The target is the type III secretion chaperone SycN: MSVGNQVLAEFGHSMGMGDLTWPDSGVVVLEFESRGELYLEDRDDALLVYLVRNIDTRGGTLNLLKNALQLCHYRQVLPYVVQVGLRGESSLVFLIRLPANEANLPELERVLDTLTNLHDRVRVE

The starting binder is a nanobody, numbered sequentially along its chain: QVQLVESGGGLAKPGGSLRLSCVATGTKVNVYNAGWYRQAPGKDRELVAEINIDGEANYADSVKGRFTISRDDAKNAVYLQMSDLKSEDTAVYYCNIFVRRQRGGTLRVKIYWGQGTRVTVSS

Backbone model:
């Protein structure tokens, strides 16, 4: 377990979800009303944190995807290295990989805010 | 499918009391954590009270000593007893309930929100 139950429990409490513990799969999904679905995936040396939102594929989809790519361009000043992807036809994903020794509550909160802001900016830009 | 039914809102005078109820209905409802939030016109939604599975409650400073959150797991219900109401308590009140499910070894937590019940405190 690269990230212990303590950090996950603290994060769950900070989000109003109570004490969370890692299941056997190492994957926790938190469904938020406005932010989307937050995935926390435990890997031996890292924590994968990714936020997924469905996008409307009717009209303007190309521009939305172009904006997503531009927000993650290597010349952007971001506090994290962010991967962007499309899951299936309509699930936009922003992912940040945290090394195990950097996964603590303040860092998770900053990561969640970063991912949320990226999703929000894709829709505005 | 989980549905939340909120009730107990309405008009109250300063110093009065109201009791809000939030009942979760649906197949195999296992309420984990629950809370009450409120949103006044032109303001952000704010936490009022929350209660965990062990019955431990937390309150916003503005309501401590006046409001009490409680739960009845046999009825899948969450309550907010509001006493000594003030005009500043006027808002739409929303309950939320967290439901845990574990499928295929993945833990999924889903938040359910009520549609809101209006509380108006005025002389």
């Amino acid at each position: 377990m690269s990230v212990g139950n303590q950090v996950l429990a603290e994060f769950g409490h900070s989000m109003g979800m109570g004490d969370l513990t890692w299941p056997d799969s190492g994957v926790v999904v938190l469904e938020f009303e406005s932010r989307g679905e937050l995935y926390l995936e435990d890997r031996d040396d890292a924590l994968l944190v990714y936020l997924v939102r469905n996008i409307d594929t009717r009209g303007g989809t190309l521009n939305l995807l172009k904006n997503a790519l531009q927000l993650c361009h290597y010349r952007q000043v971001l506090p994290y290295v962010v991967q962007v992807g499309l899951r299936g036809e309509s699930s936009l994903v922003f992912l940040i990989r945290l090394p195990a020794n950097e996964a603590n509550l303040p860092e998770l909160e900053r990561v969640l805010d970063t991912l949320t802001n990226l999703h929000d900016r894709v829709r505005v830009e | 499918q989980v549905q939340l039914v909120e009730s107990g809102g309405g008009l109250a005078k300063p110093g009065g009391s109201l009791r809000l109820s939030c009942v979760a209905t649906g197949t195999k409802v296992n309420v984990y954590n629950a809370g009450w939030y409120r949103q006044a016109p032109g303001k952000d939604r704010e936490l009022v009270a929350e209660i965990n599975i062990d019955g431990e409650a937390n309150y916003a400073d503005s309501v401590k000593g006046r409001f009490t959150i409680s739960r009845d797991d046999a009825k899948n219900a969450v309550y907010l007893q509001m006493s000594d109401l003030k005009s500043e308590d006027t808002a739409v009140y929303y309950c939320n309930i967290f439901v845990r499910r574990q499928r295929g070894g993945t833990l999924r937590v889903k938040i359910y929100w009520g549609q809101g019940t209006r509380v108006t405190v005025s002389s």

All structures and binding changes here come from a computational model that predicts and assesses interfaces, and none is measured.

## Design 1: position 110

Consider K to R at position 110 of the binder's CDR3, which is predicted to leave binding about the same. Lysine and arginine both rest against target E31, and either long, positive side chain plausibly suits this acidic neighbour. The starting sequence remains the parent, the best design so far.

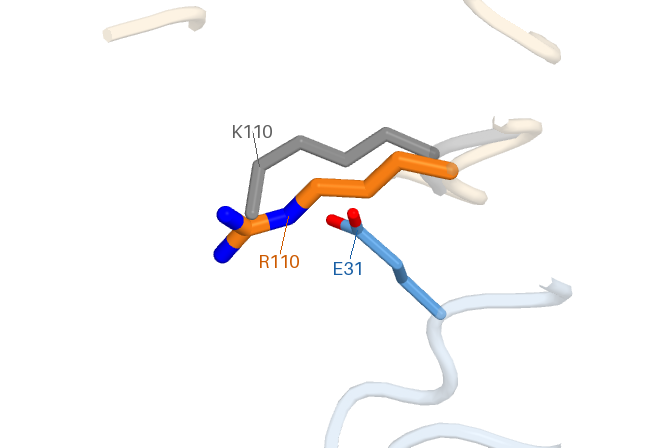
K to R at position 110 beside target E31, with the old side chain gray, the new one orange and target residues blue. Here and below, any dashes link polar atoms that lie close in one sampled model; the description keeps to bonds found in a majority of the models.

## Design 2: positions 98, 105 and 106

Changing F to Y at position 98, G to S at 105 and T to I at 106 appears to impair predicted binding. In the parent's CDR3, F98 lies against target G16 and M17, the G105 backbone hydrogen-bonds to target S25, and T106 touches target V27. The variant cannot be placed reliably, so no single change can be blamed. The parent stays.

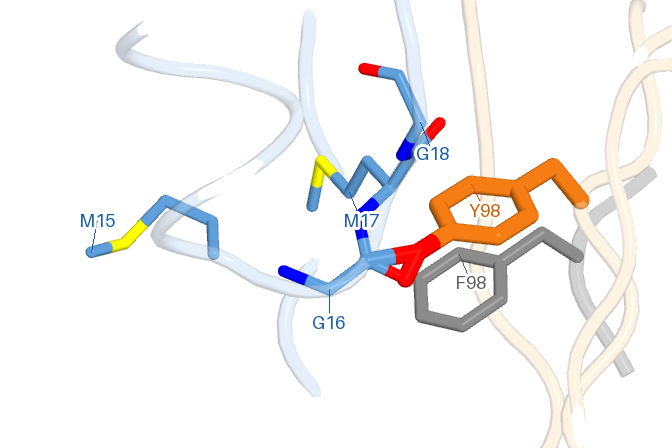
F to Y at position 98, with target M15, G16, M17 and G18.

## Design 3: positions 32, 98 and 107

Binding-wise, the variant with Y to F at position 32, F to M at 98 and L to W at 107 is predicted to be impaired. The parent's Y32, in CDR1, hydrogen-bonds to the backbone of target D19, while its L107 nestles against target P23 and V28. Losing the hydroxyl or adding a bulky indole could matter, but the variant's position is too uncertain to tell. The changes are dropped.

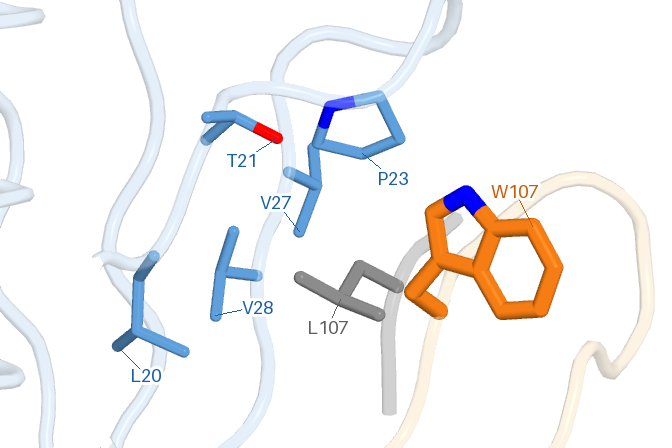
L to W at position 107, with target P23, V27 and V28.

## Design 4: position 30

Consider N to H at position 30, which has little effect on computed binding. Neither side chain at this CDR1 site keeps steady contact with the target, which probably explains the indifference. The parent keeps asparagine.

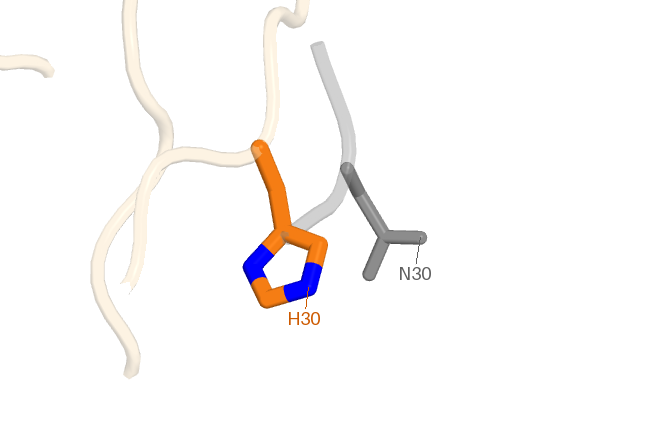
N to H at position 30, with no target residue near enough to draw.

## Design 5: position 100

Changing R to K at position 100 appears to leave modelled binding alone. This CDR3 exchange preserves the positive charge, and neither residue consistently engages the target. The change is not kept.

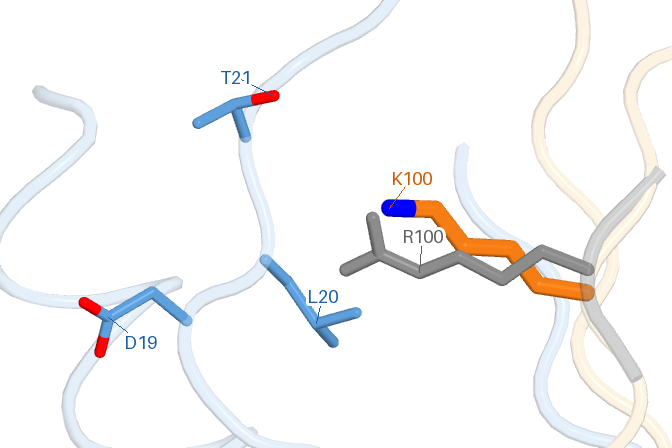
R to K at position 100, with target D19, L20 and T21.

## Design 6: positions 100, 107 and 108

The variant with R to A at position 100, L to P at 107 and R to A at 108 is expected to bind less well. In the parent, the L107 backbone hydrogen-bonds to the target strand at V27 and V29, and R108 forms salt bridges with target E31 and E37. Proline lacks the amide hydrogen used in strand pairing, a plausible cause, though no dependable complex emerges to confirm it. The parent stands.

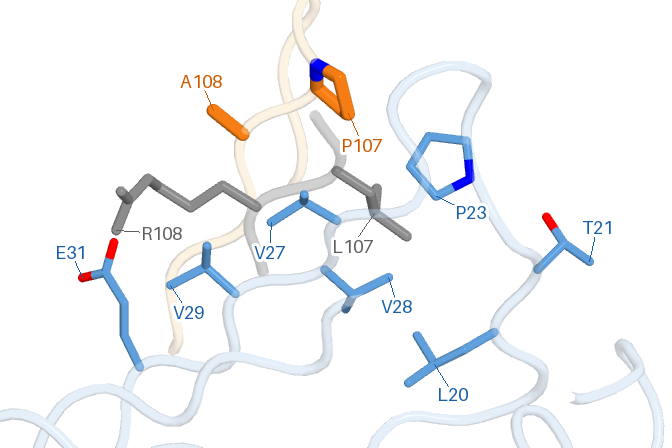
L to P at position 107 and R to A at 108, laid onto the parent's pose beside target V27, V29 and E31.

## Design 7: positions 98, 106 and 108

Consider F to K at position 98, T to I at 106 and R to Q at 108, which together worsen predicted binding. Lysine would bring a charge beside nonpolar target M17, while glutamine gives up the charge facing target E31 and E37. Without a reliable complex, both explanations are conjecture. Nothing carries forward.

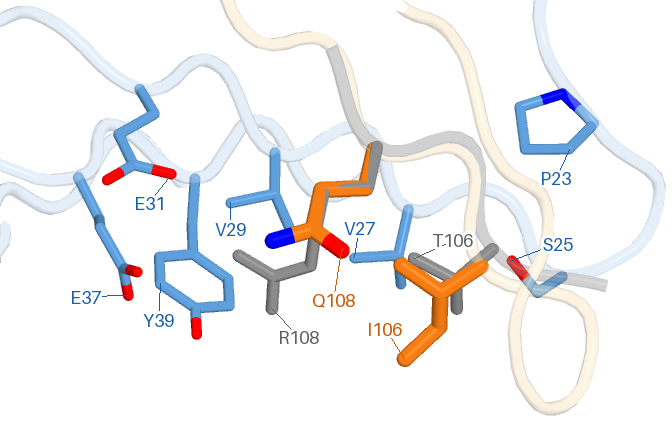
R to Q at position 108 and T to I at 106, with target V27, V29, E31 and E37.

## Design 8: positions 50, 108 and 111

Changing E to V at position 50, R to L at 108 and I to F at 111 appears to weaken computed binding. The parent's E50, in CDR2, only grazes target G16, whereas its I111 sits against target M17 and F32. A ring at 111 might crowd that patch, and leucine cannot keep the salt bridges at 108, but the variant's placement is unresolved. The parent is retained.

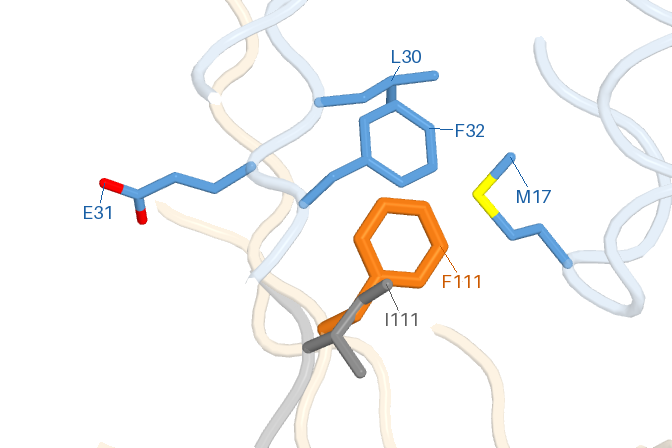
I to F at position 111, with target M17, L30, E31 and F32.

## Design 9: positions 105, 106 and 110

Binding-wise, the variant with G to Q at position 105, T to L at 106 and K to H at 110 is modelled as impaired. The parent's residues meet target S25, V27 and E31 respectively. No trustworthy arrangement emerges for their replacements, so contacts do not explain the loss. These changes are discarded.

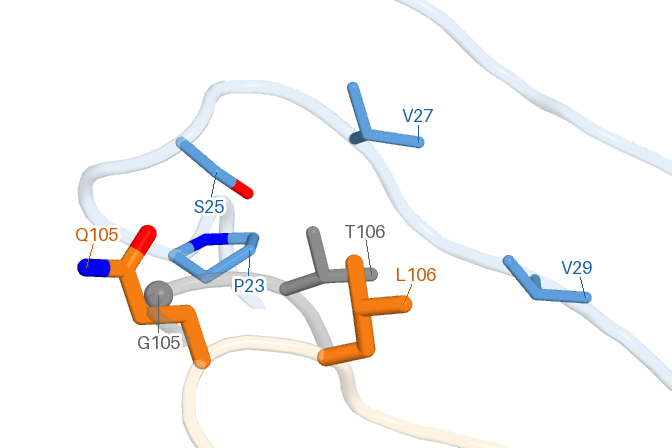
T to L at position 106 and G to Q at 105, with target P23, S25, V27 and V29.

## Design 10: position 107

Consider L to R at position 107, which is predicted to worsen binding. Leucine covers the nonpolar target residues P23 and V28, whereas the arginine variant finds no convincing placement. Because this change comes alone, it suggests that the patch accommodates a charged group poorly. Leucine stays.

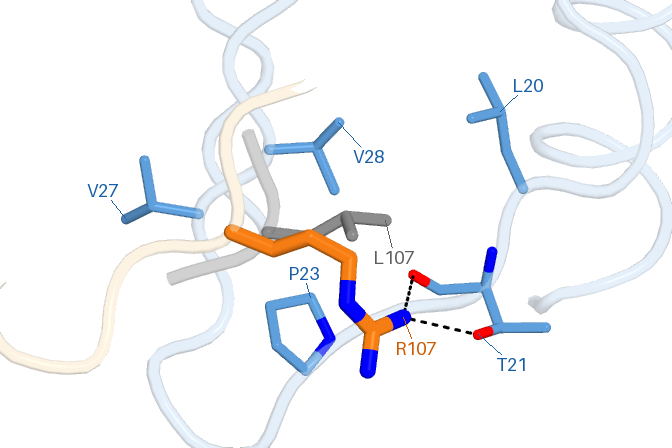
L to R at position 107, with target P23, V27 and V28.

## Design 11: position 98

Changing F to V at position 98 appears to improve predicted binding greatly. Phenylalanine touches target G16 and M17, while valine touches only M17. Lost contact does not itself explain a gain, but a compact, branched side chain may let the binder settle more comfortably against this target loop. This design becomes the parent.

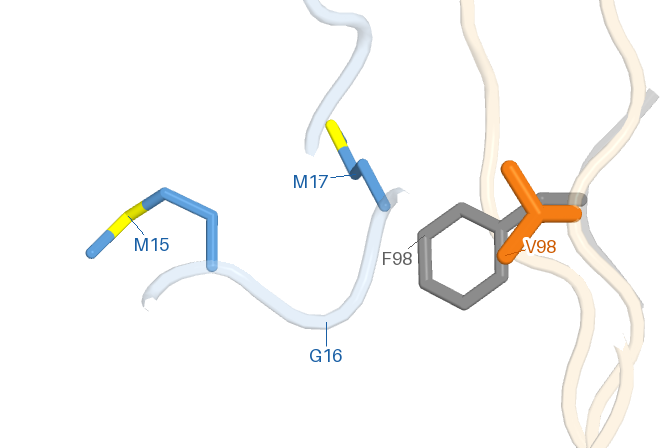
F to V at position 98, with target M15, G16 and M17.

## Design 12: positions 108, 110 and 111

The variant with R to Y at position 108, K to R at 110 and I to A at 111 is computed to bind better. Tyrosine still lies on target V29 but gives up arginine's salt bridges and its hydrogen bond to target Y39, so those links seem dispensable here. Binder R110 stays against target E31, and A111 keeps target M17 while releasing G16.

Elsewhere, binder E50 gains a hydrogen bond to target H13, binder N96 bonds to the backbone of target G16, and binder V109 reaches target L20, although binder Y32 loses its bond to target D19. The small alanine may allow this reseating, but no change can be credited alone. All three enter the new parent.

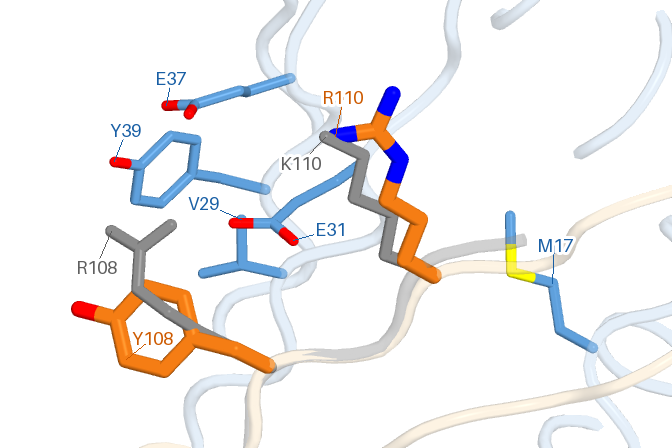
R to Y at position 108 and K to R at 110, with target V29, E31, E37 and Y39.

## Design 13: positions 29, 30 and 56

Consider V to Y at position 29, N to H at 30 and E to T at 56, which leave predicted binding much as it is. These CDR1 and CDR2 sites make no lasting contact with the target before or after. The parent is unchanged.

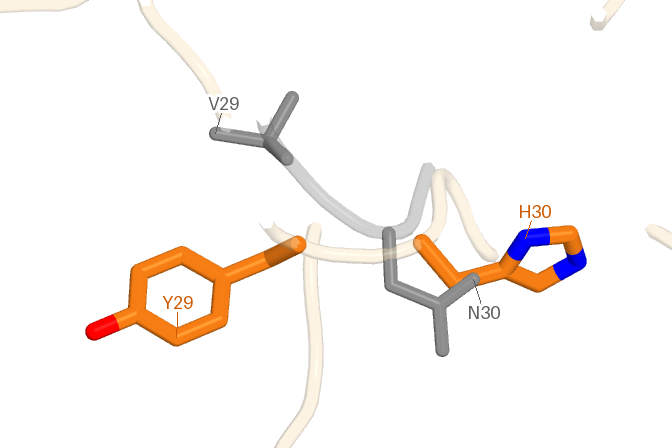
V to Y at position 29 and N to H at 30, with no target residue within drawing range.

## Design 14: positions 104, 105 and 107

Changing G to E at position 104, G to W at 105 and L to Y at 107 appears to have little effect on modelled binding. Binder position 104 loses a glancing contact with target S25, while 105 and 107 keep their backbone hydrogen bonds. The tyrosine spreads over target T21 and V28 as well as P23, and binder Y32 takes over the bond that R100 makes to target D19 in this parent. Preserved backbone pairing may be why the bulk is tolerated. The changes are not adopted.

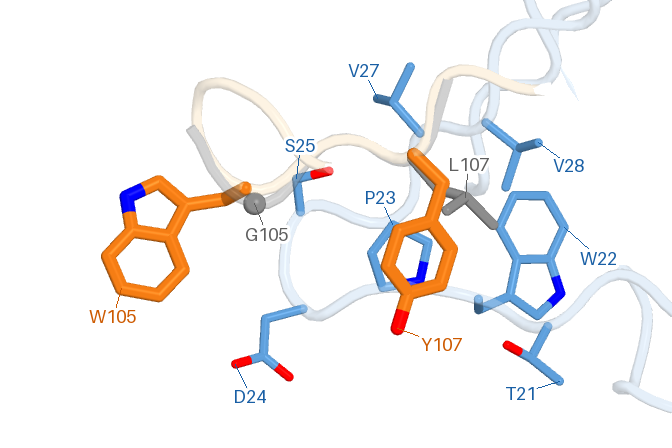
L to Y at position 107 and G to W at 105, with target T21, P23, S25 and V28.

## Design 15: positions 54, 56 and 100

Binding-wise, the variant with D to G at position 54, E to T at 56 and R to E at 100 is predicted to be improved. Neither CDR2 site touches the target steadily. Binder position 100 loses its hydrogen bond to the backbone of target D19, while binder Y32 regains that bond and leans on target L20. Binder N33 gains contact with target G18, and binder W113 leaves target G16. Removing arginine may make room for Y32, although that change is not tested alone. This design becomes the parent.

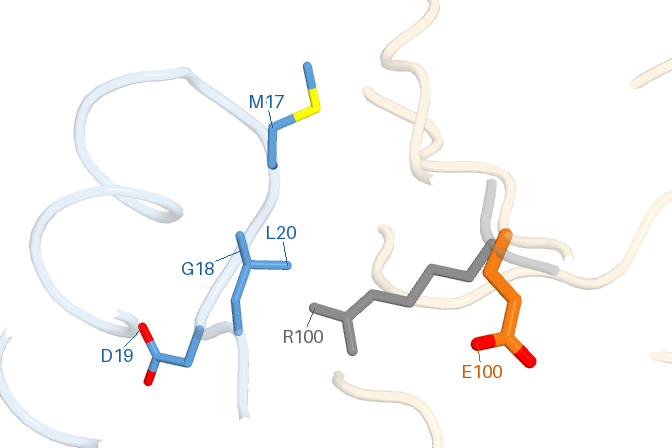
R to E at position 100, with target M17, G18, D19 and L20.

## Design 16: position 32

Consider Y to M at position 32, which worsens computed binding. Methionine keeps neither the hydrogen bond to target D19 nor the packing against L20, and binder N33 loses target G18. Tyrosine's hydroxyl and ring together seem to anchor CDR1 to this loop. The parent keeps tyrosine.

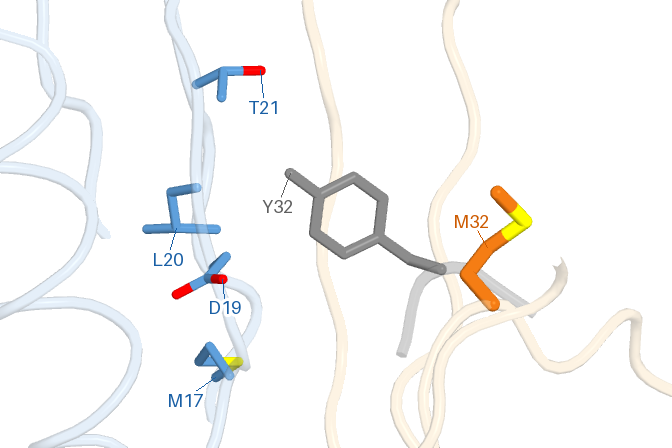
Y to M at position 32, with target M17, D19, L20 and T21.

## What the predictions favor

Design 15 is the best overall, with predicted binding far better than at the start and a confidently modelled interface. It differs from the start by G54, T56, V98, E100, Y108, R110 and A111.

Its sequence is: QVQLVESGGGLAKPGGSLRLSCVATGTKVNVYNAGWYRQAPGKDRELVAEINIGGTANYADSVKGRFTISRDDAKNAVYLQMSDLKSEDTAVYYCNIVVERQRGGTLYVRAYWGQGTRVTVSS

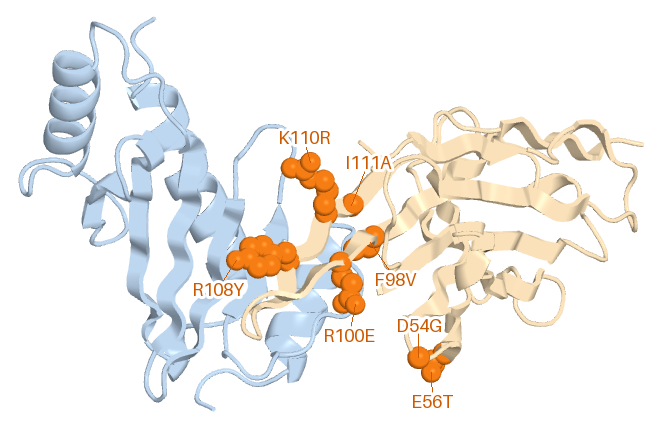
The final complex, with the target pale blue, the binder pale orange and side chains that differ from the start as orange spheres.

The predictions favor a CDR3 that runs along the target's strand, with the backbone of binder positions 105, 107 and 109 bonded to target S25, V27, V29 and E31. Position 107 suits leucine and tolerates tyrosine against target P23. Arginine there is disfavored, and proline is a likely hazard. Binder V109 supplies nonpolar packing against target M17, L20 and L30. Position 108 can cover target V29 without a charge, and 110 accepts lysine or arginine beside target E31. Threonine is the cautious choice at 106, although its replacements fare worse only in combinations.

Against target M17, the predictions favor small nonpolar side chains: clearly valine at binder position 98, and more tentatively alanine at 111. Aromatic bulk at either is best avoided. They also favor keeping tyrosine at position 32, where it can both hydrogen-bond to the backbone of target D19 and rest against L20.